Minibinder variants against a rhodanese domain-containing protein from Silvanigrellales

Target sequence: MKKSEITIDEFALLKERNAKILIVDVREEWEYEVAHLPQSFLLTEKNFEQTVANSKNVECVIVVCHHGLRSMNATLYLRENGVGNARSLKGGIDAYSAKLDNSVPRY

Starting binder sequence: PSRKGRRFMRNLEKKLRRLVREAKRNGEPVKYVFLELEKELAKFFDENPDDYDEFFEFVRGSPPAVSARTYLAFAFKFYGIDFNAIVDELLNQ

A model of the two together, with the target as the first chain:
């Protein structure tokens, strides 16, 4: 089992117990504008250092993209750059929309 | 890269060519073609974890791909196919 990945079910459990988390979106801005997870923010060059700093105050940093591919690469990058608690959401926003919250548009 | 992966990617290249030509004919944004292909790649890697692990190691150390287009370029390159050259050719037709 990969420690750098989190399933939709595991993510749901974190939310249920009100775990302190960050939800970081690593897609393009236009994709974020179309649909994104509640309480997520787009990772940018401008907020990268602050995101690394803020990661030290949360249990987990959930890294998301559309299908879980781009976010896996981004998770590794974040872990190598000081975010040891980064985990990629398996199946991405598409799986989240399909399985947990179908008010989030699929595109 | 596995033999099954090379076959998958050759088929994905054919689909890339067909869908980009269709998008151009219909005046539709090509970026949605890239999202569709990324979805298929995600399904392939989900079903073929050894190929995924090998590809993941291939892109280790590169900055993360923000766009589906960039991610596809990495994936095609891993299988020996110049995605950007193909797309540039198709867009100039």
């Amino acid at each position: 089992m990969k420690k750098s990945e989190i399933t939709i079910d595991e993510f749901a459990l974190l939310k249920e117990r009100n775990a302190k988390i960050l939800i970081v979106d690593v897609r393009e801005e236009w994709e974020y504008e179309v649909a994104h997870l509640p309480q997520s923010f787009l990772l940018t060059e401008k907020n990268f250092e602050q995101t690394v700093a803020n990661s030290k105050n949360v249990e987990c940093v959930i890294v998301v993209c559309h299908h879980g591919l781009r976010s896996m690469n981004a998770t590794l990058y974040l872990r190598e750059n000081g975010v040891g608690n980064a985990r990629s959401l398996k199946g991405g926003i598409d799986a989240y929309s399909a399985k947990l919250d179908n008010s989030v548009p699929r595109y | 890269p596995s033999r099954k992966g090379r076959r998958f990617m050759r088929n994905l290249e054919k689909k890339l060519r067909r869908l980009v030509r269709e998008a151009k004919r219909n005046g539709e944004p090509v970026k949605y073609v890239f999202l569709e292909l990324e979805k298929e790649l995600a399904k392939f890697f989900d079903e073929n974890p050894d190929d995924y692990d090998e590809f993941f190691e291939f892109v280790r150390g590169s900055p993360p791909a923000v766009s589906a287009r960039t991610y596809l370029a990495f994936a095609f390159k891993f299988y020996g196919i110049d995605f950007n050259a193909i797309v540039d050719e198709l867009l100039n037709q």

All structures and binding outcomes here were predicted by computer, and none was measured.

With L35F, the predicted complex was far looser than with the starting binder, which remained the template (the best design so far). Binder Leu35, in helix 2, had rested against target Trp30 and Tyr107. Phenylalanine kept both and also reached target Glu31 and His66, but binder Tyr32 lost Trp30, and binder Lys39 came near the like-charged target Arg106. The larger ring may have shifted the helix.

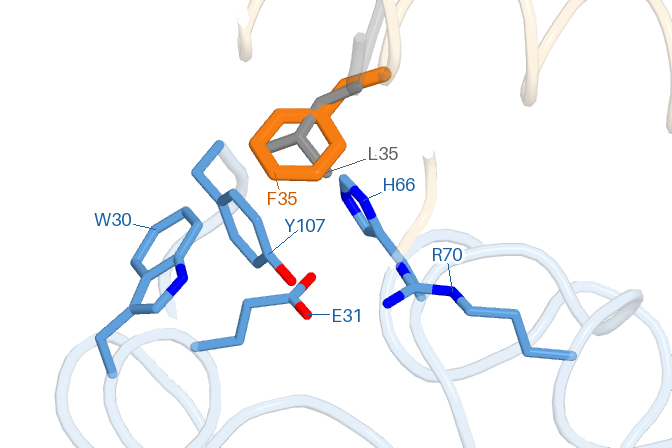
L35F with target Trp30, Glu31, His66, Arg70 and Tyr107, showing the old side chain in gray, the new one in orange and target residues in blue. Throughout, dashed lines are the polar contacts of just the one model drawn; the text follows the consensus of the predictions, so the two can differ.

After A42E+V66F, the binder was predicted to bind more loosely. In helix 2, binder Glu42 kept alanine's contact with target Leu69 and added His67. In the loop before helix 4, binder Phe66 reached target Val26, Arg27 and Leu43, and a backbone hydrogen bond replaced valine's packing against target Glu28. Binder Tyr52 lost target Leu69. The added contacts did not pay off, though neither substitution could be blamed alone.

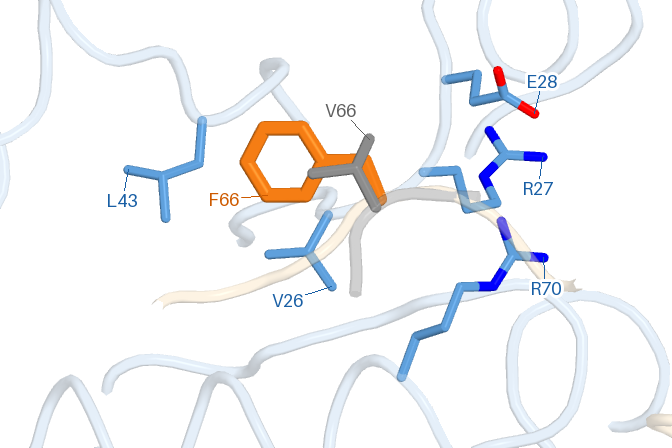
V66F with target Val26, Arg27, Glu28, Leu43 and Arg70.

The K31R+S67G variant was modelled as binding less tightly than the template. Binder Arg31, in helix 2, lay against target Trp30 as lysine had. In the binder's loop, Ser67 had leaned on target Glu28, whereas glycine only grazed Glu28 and Arg70. Lost packing or a more flexible loop could have contributed.

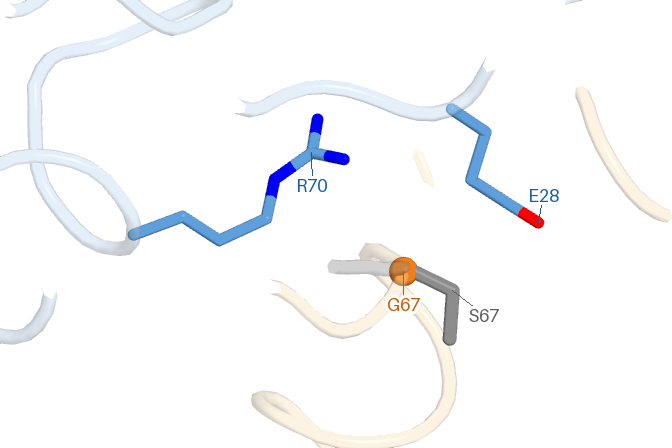
S67G with target Glu28 and Arg70.

Variant E38Q behaved in the predictions as a severely compromised binder. Binder Glu38, in helix 2, had formed a salt bridge with target Arg70, and glutamine made only a hydrogen bond to it. As the two side chains are similar in shape, the result suggested that a polar group here needed its negative charge.

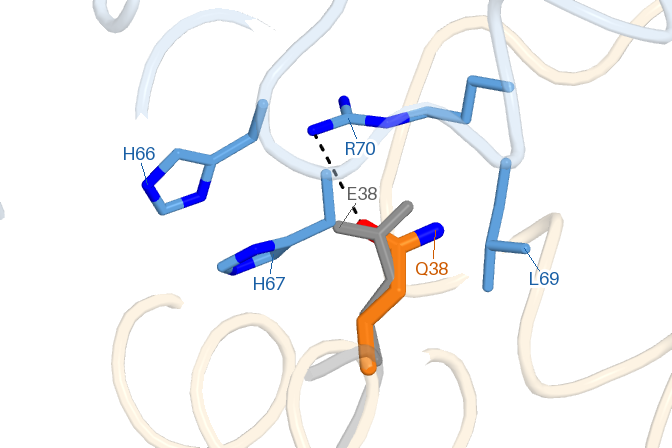
E38Q with target His66, His67, Leu69 and Arg70.

With E38R+L41Y in place, predicted binding was far worse. In the template, binder Glu38 paired with target Arg70, and its helix 2 neighbour Leu41 touched target Leu69. The variant could not be placed reliably, so repulsion between the arginines and crowding by tyrosine were only possible explanations.

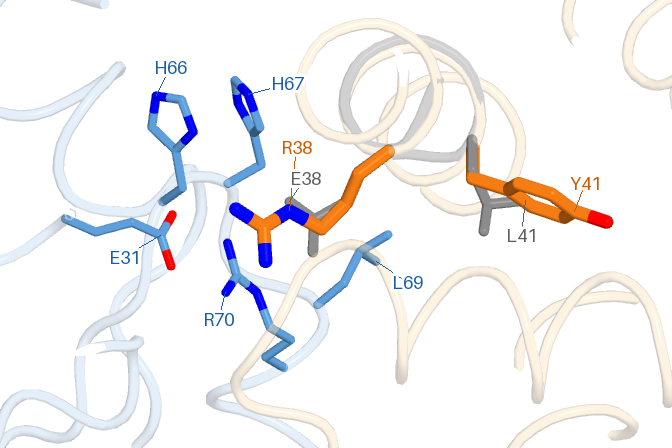
E38R+L41Y laid onto the template's pose, with target Glu31, His66, His67, Leu69 and Arg70.

The K31R variant was expected to bind about as well as the template, and was not kept. Lysine and arginine both offer a long, positively charged side chain, and both lay against target Trp30. This pointed to S67G as the likelier cause of the loss in K31R+S67G.

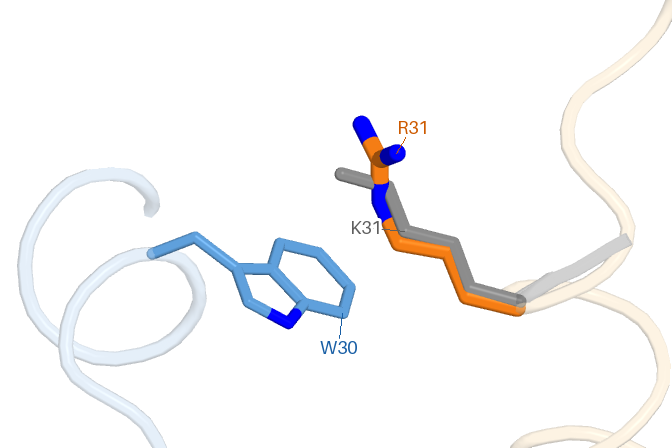
K31R with target Trp30.

The computed complex with the binder bearing E38A was far looser than with the template. Alanine could not reproduce the salt bridge from binder Glu38 to target Arg70, and was probably too short to offer much packing instead. No dependable arrangement of the two proteins emerged.

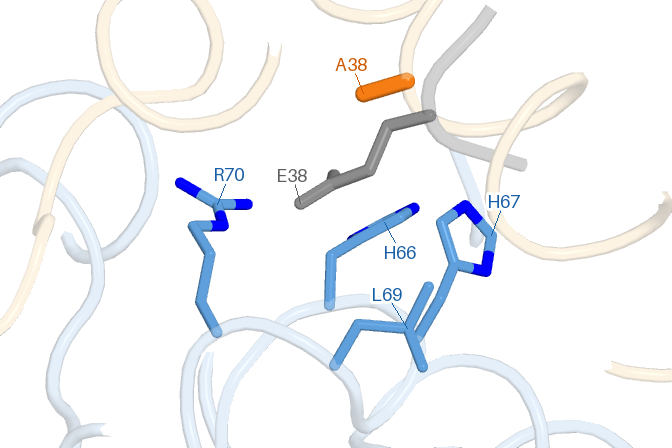
E38A with target His66, His67, Leu69 and Arg70.

After E38L, the binder was expected to bind more loosely. Leucine exchanged the salt bridge for packing against target Leu69 and Arg70. Binder Val66 also lost target Glu28, and binder Lys39 approached target Arg106. The penalty was smaller than with glutamine or alanine, suggesting that hydrophobic contact partly made up for the missing charge.

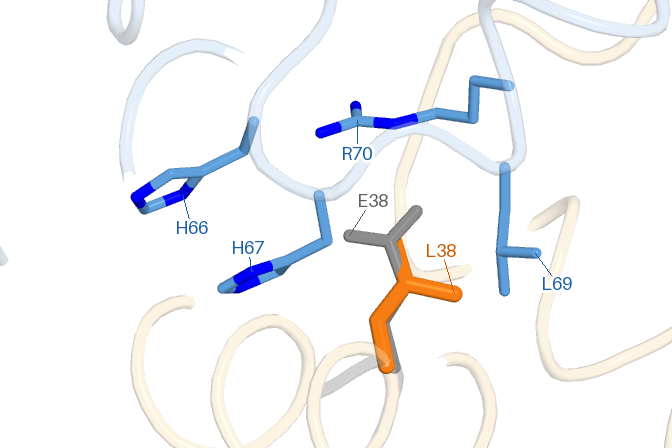
E38L with target His66, His67, Leu69 and Arg70.

The E38Y+K39Y variant was predicted to bind far less tightly than the template. It replaced both the glutamate paired with target Arg70 and the adjacent lysine that lay against target His67. Two aromatic rings may have been too bulky there, but the modelled complex was too uncertain to show their contacts.

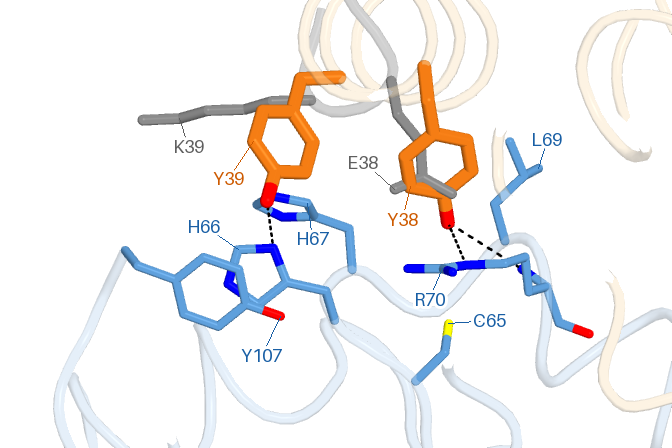
E38Y+K39Y with target Cys65, His66, His67, Leu69, Arg70 and Tyr107.

Variant F74Y behaved in the predictions as an improved binder and became the template. Binder position 74, in helix 4, had no consistent contact with the target as either phenylalanine or tyrosine. Elsewhere, binder Tyr52 lost target Leu69. The contacts did not explain the gain.

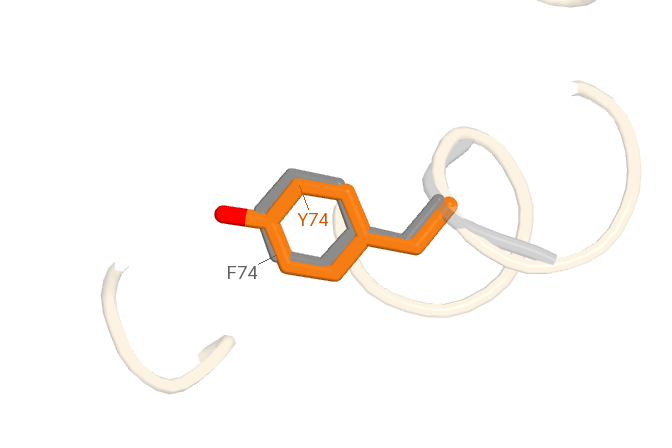
F74Y, with no target residue near enough to be drawn.

With E38W+L41E added to the new template, predicted binding was far worse. A bulky ring replaced the salt-bridge partner of target Arg70, and a charge replaced the leucine beside the hydrophobic target Leu69. Either could have been disruptive, and the variant had no reliable placement on the target.

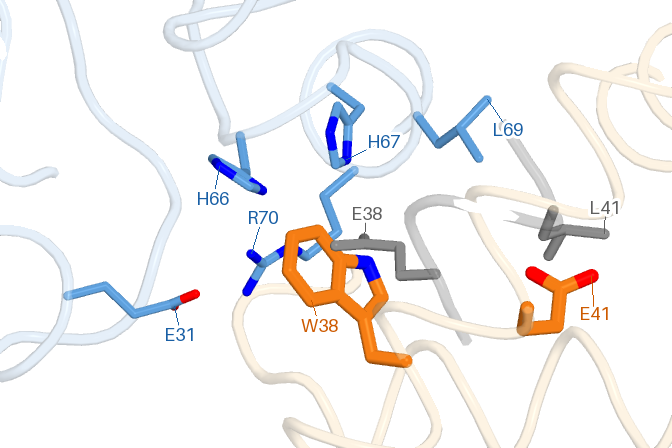
E38W+L41E with target Glu31, His66, His67, Leu69 and Arg70.

The E38M variant was expected to bind about as well as the template, which kept Glu38. Methionine gave up the salt bridge to target Arg70 and settled against target Leu69. Its long, flexible, nonpolar chain may have fitted better than branched leucine, although only methionine was tried alongside F74Y. The salt bridge thus appeared replaceable by suitable packing.

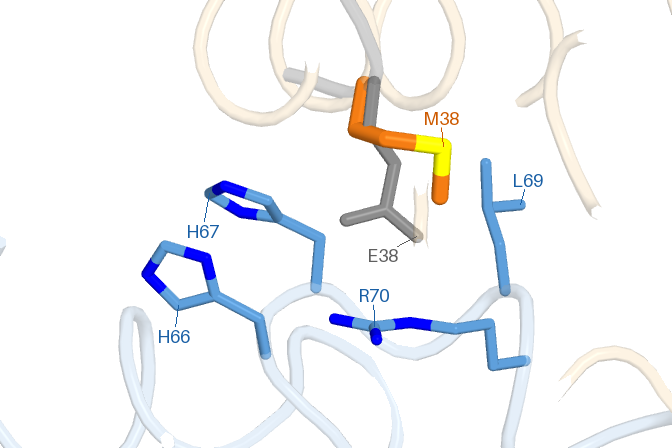
E38M with target His66, His67, Leu69 and Arg70.

The predicted complex with the binder bearing L35Y was far looser than with the template. Tyrosine kept target Trp30, touched Glu31 and hydrogen-bonded to Glu28, but lost leucine's contact with Tyr107. Binder Pro64 lost target Asn73, while binder Tyr52 regained target Leu69. Together with L35F, this suggested that the site suited leucine much better than an aromatic ring.

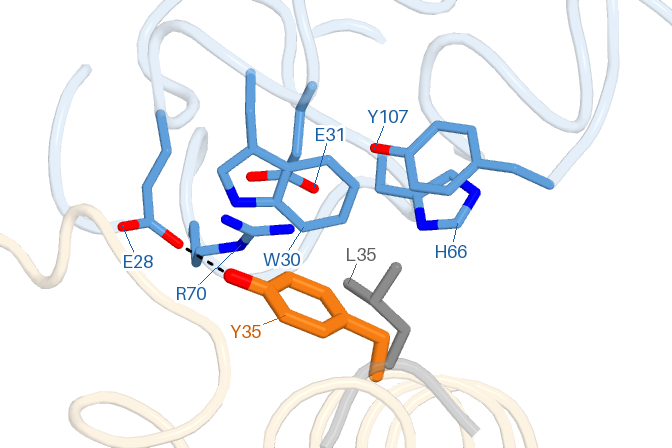
L35Y with target Glu28, Trp30, Glu31, His66, Arg70 and Tyr107.

After K31I+D53V, the binder was predicted to bind as before, and neither substitution was kept. Binder Ile31 preserved the contact with target Trp30. In helix 3, binder Val53 sat against target Met1, which aspartate had only brushed, and binder Tyr52 regained target Leu69. The extra nonpolar contact brought no net benefit.

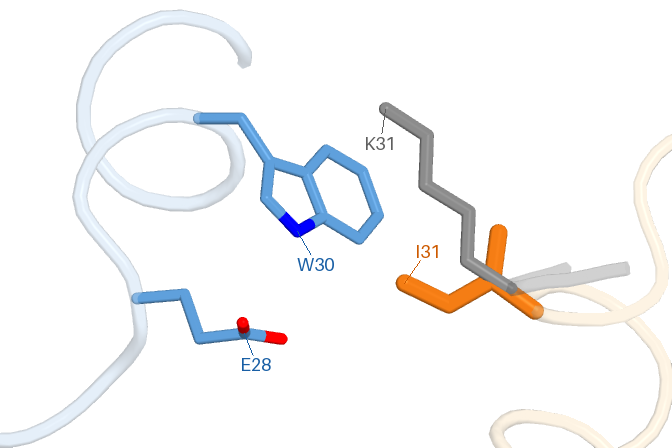
K31I with target Glu28 and Trp30.

The K31R+S67G variant, now made on the F74Y template, was again modelled as binding less tightly. Binder Arg31 kept target Trp30, while Gly67 scarcely reached target Glu28 and Arg70. Binder Phe56 and Arg60 also lost target Leu76, and binder Pro64 lost target Asn73, consistent with glycine unsettling the loop and its surroundings.

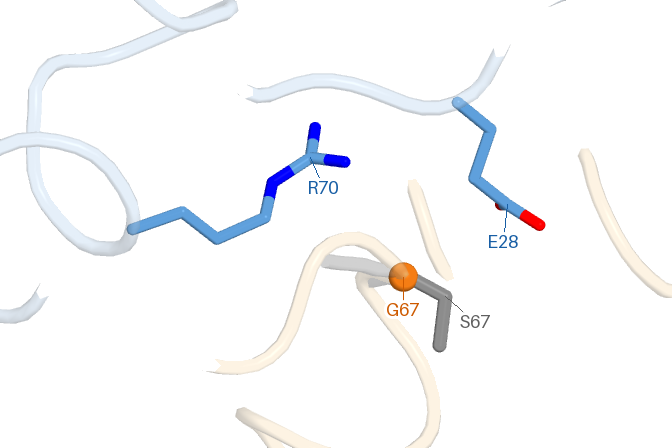
S67G with target Glu28 and Arg70.

Variant S67F+Y71L behaved in the predictions as an improved binder and became the template. Binder Phe67 lay against target Glu28 as serine had, and Leu71, in helix 4, kept tyrosine's contacts with target Leu69 and Arg70. Binder Tyr52 gained packing against target Glu5 and Met72 and a hydrogen bond to Glu5, while binder Arg60 and Pro64 lost target Leu76 and Asn73, respectively. Enlarging one side chain and shrinking the other may have seated the binder better, but neither change was tested alone.

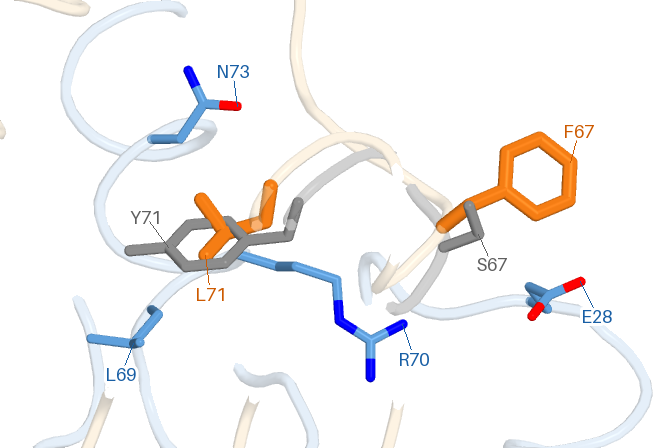
S67F+Y71L with target Glu28, Leu69, Arg70 and Asn73.

With F56K+P64E in place, predicted binding was far worse. Binder Phe56, in helix 3, had covered target Met1, Leu69, Met72, Asn73 and Leu76, and the loop's Pro64 had rested on target Ala74 and Tyr77. The variant could not be positioned with confidence. Charged side chains probably suited this largely nonpolar surface poorly, though their separate effects were unknown.

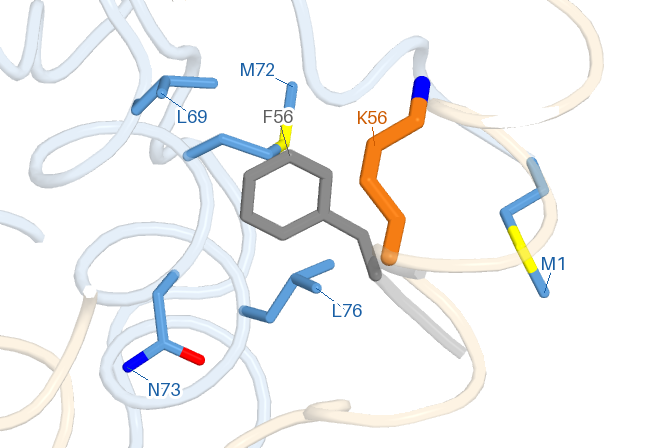
F56K with target Met1, Leu69, Met72, Asn73 and Leu76.

The best design overall carried S67F+Y71L+F74Y. It was predicted to bind far better than the starting binder, with a confidently modelled interface.

Final binder sequence: PSRKGRRFMRNLEKKLRRLVREAKRNGEPVKYVFLELEKELAKFFDENPDDYDEFFEFVRGSPPAVFARTLLAYAFKFYGIDFNAIVDELLNQ

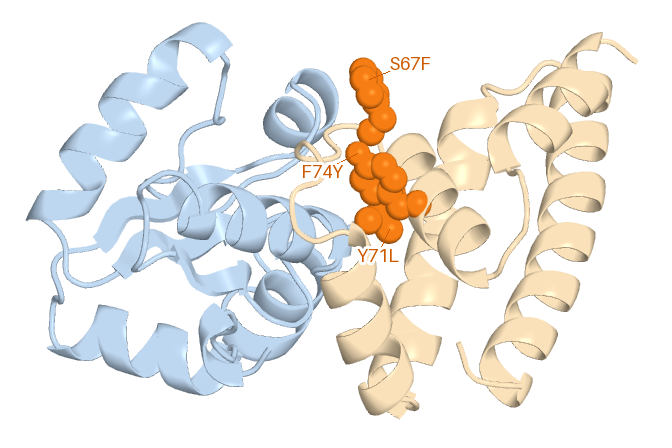
The final complex, with the target in pale blue, the binder in pale orange and the side chains of S67F+Y71L+F74Y as orange spheres.

The predictions favored a binder that covered target Leu69 and its neighbours with nonpolar side chains, supplied by Leu41, Ala42, Phe45, Phe56, Pro64 and Leu71. Around these, binder Glu38, Asp46 and Arg60 formed salt bridges with target Arg70, Lys90 and Glu80, respectively, although only the first was probed. Binder position 38 did best with glutamate or flexible, nonpolar methionine, and position 35 with leucine against target Trp30 and Tyr107. Position 31 was more tolerant. Binder Phe67 and Leu71 were favored as a pair, and Tyr74 despite having no steady target contact.

The predictions disfavored aromatic rings at binder position 35, glutamine, alanine or, less severely, leucine at 38, and probably glycine at 67. They also went against A42E+V66F, the paired substitutions that put arginine or an aromatic ring at 38, and the pair that put charges at 56 and 64.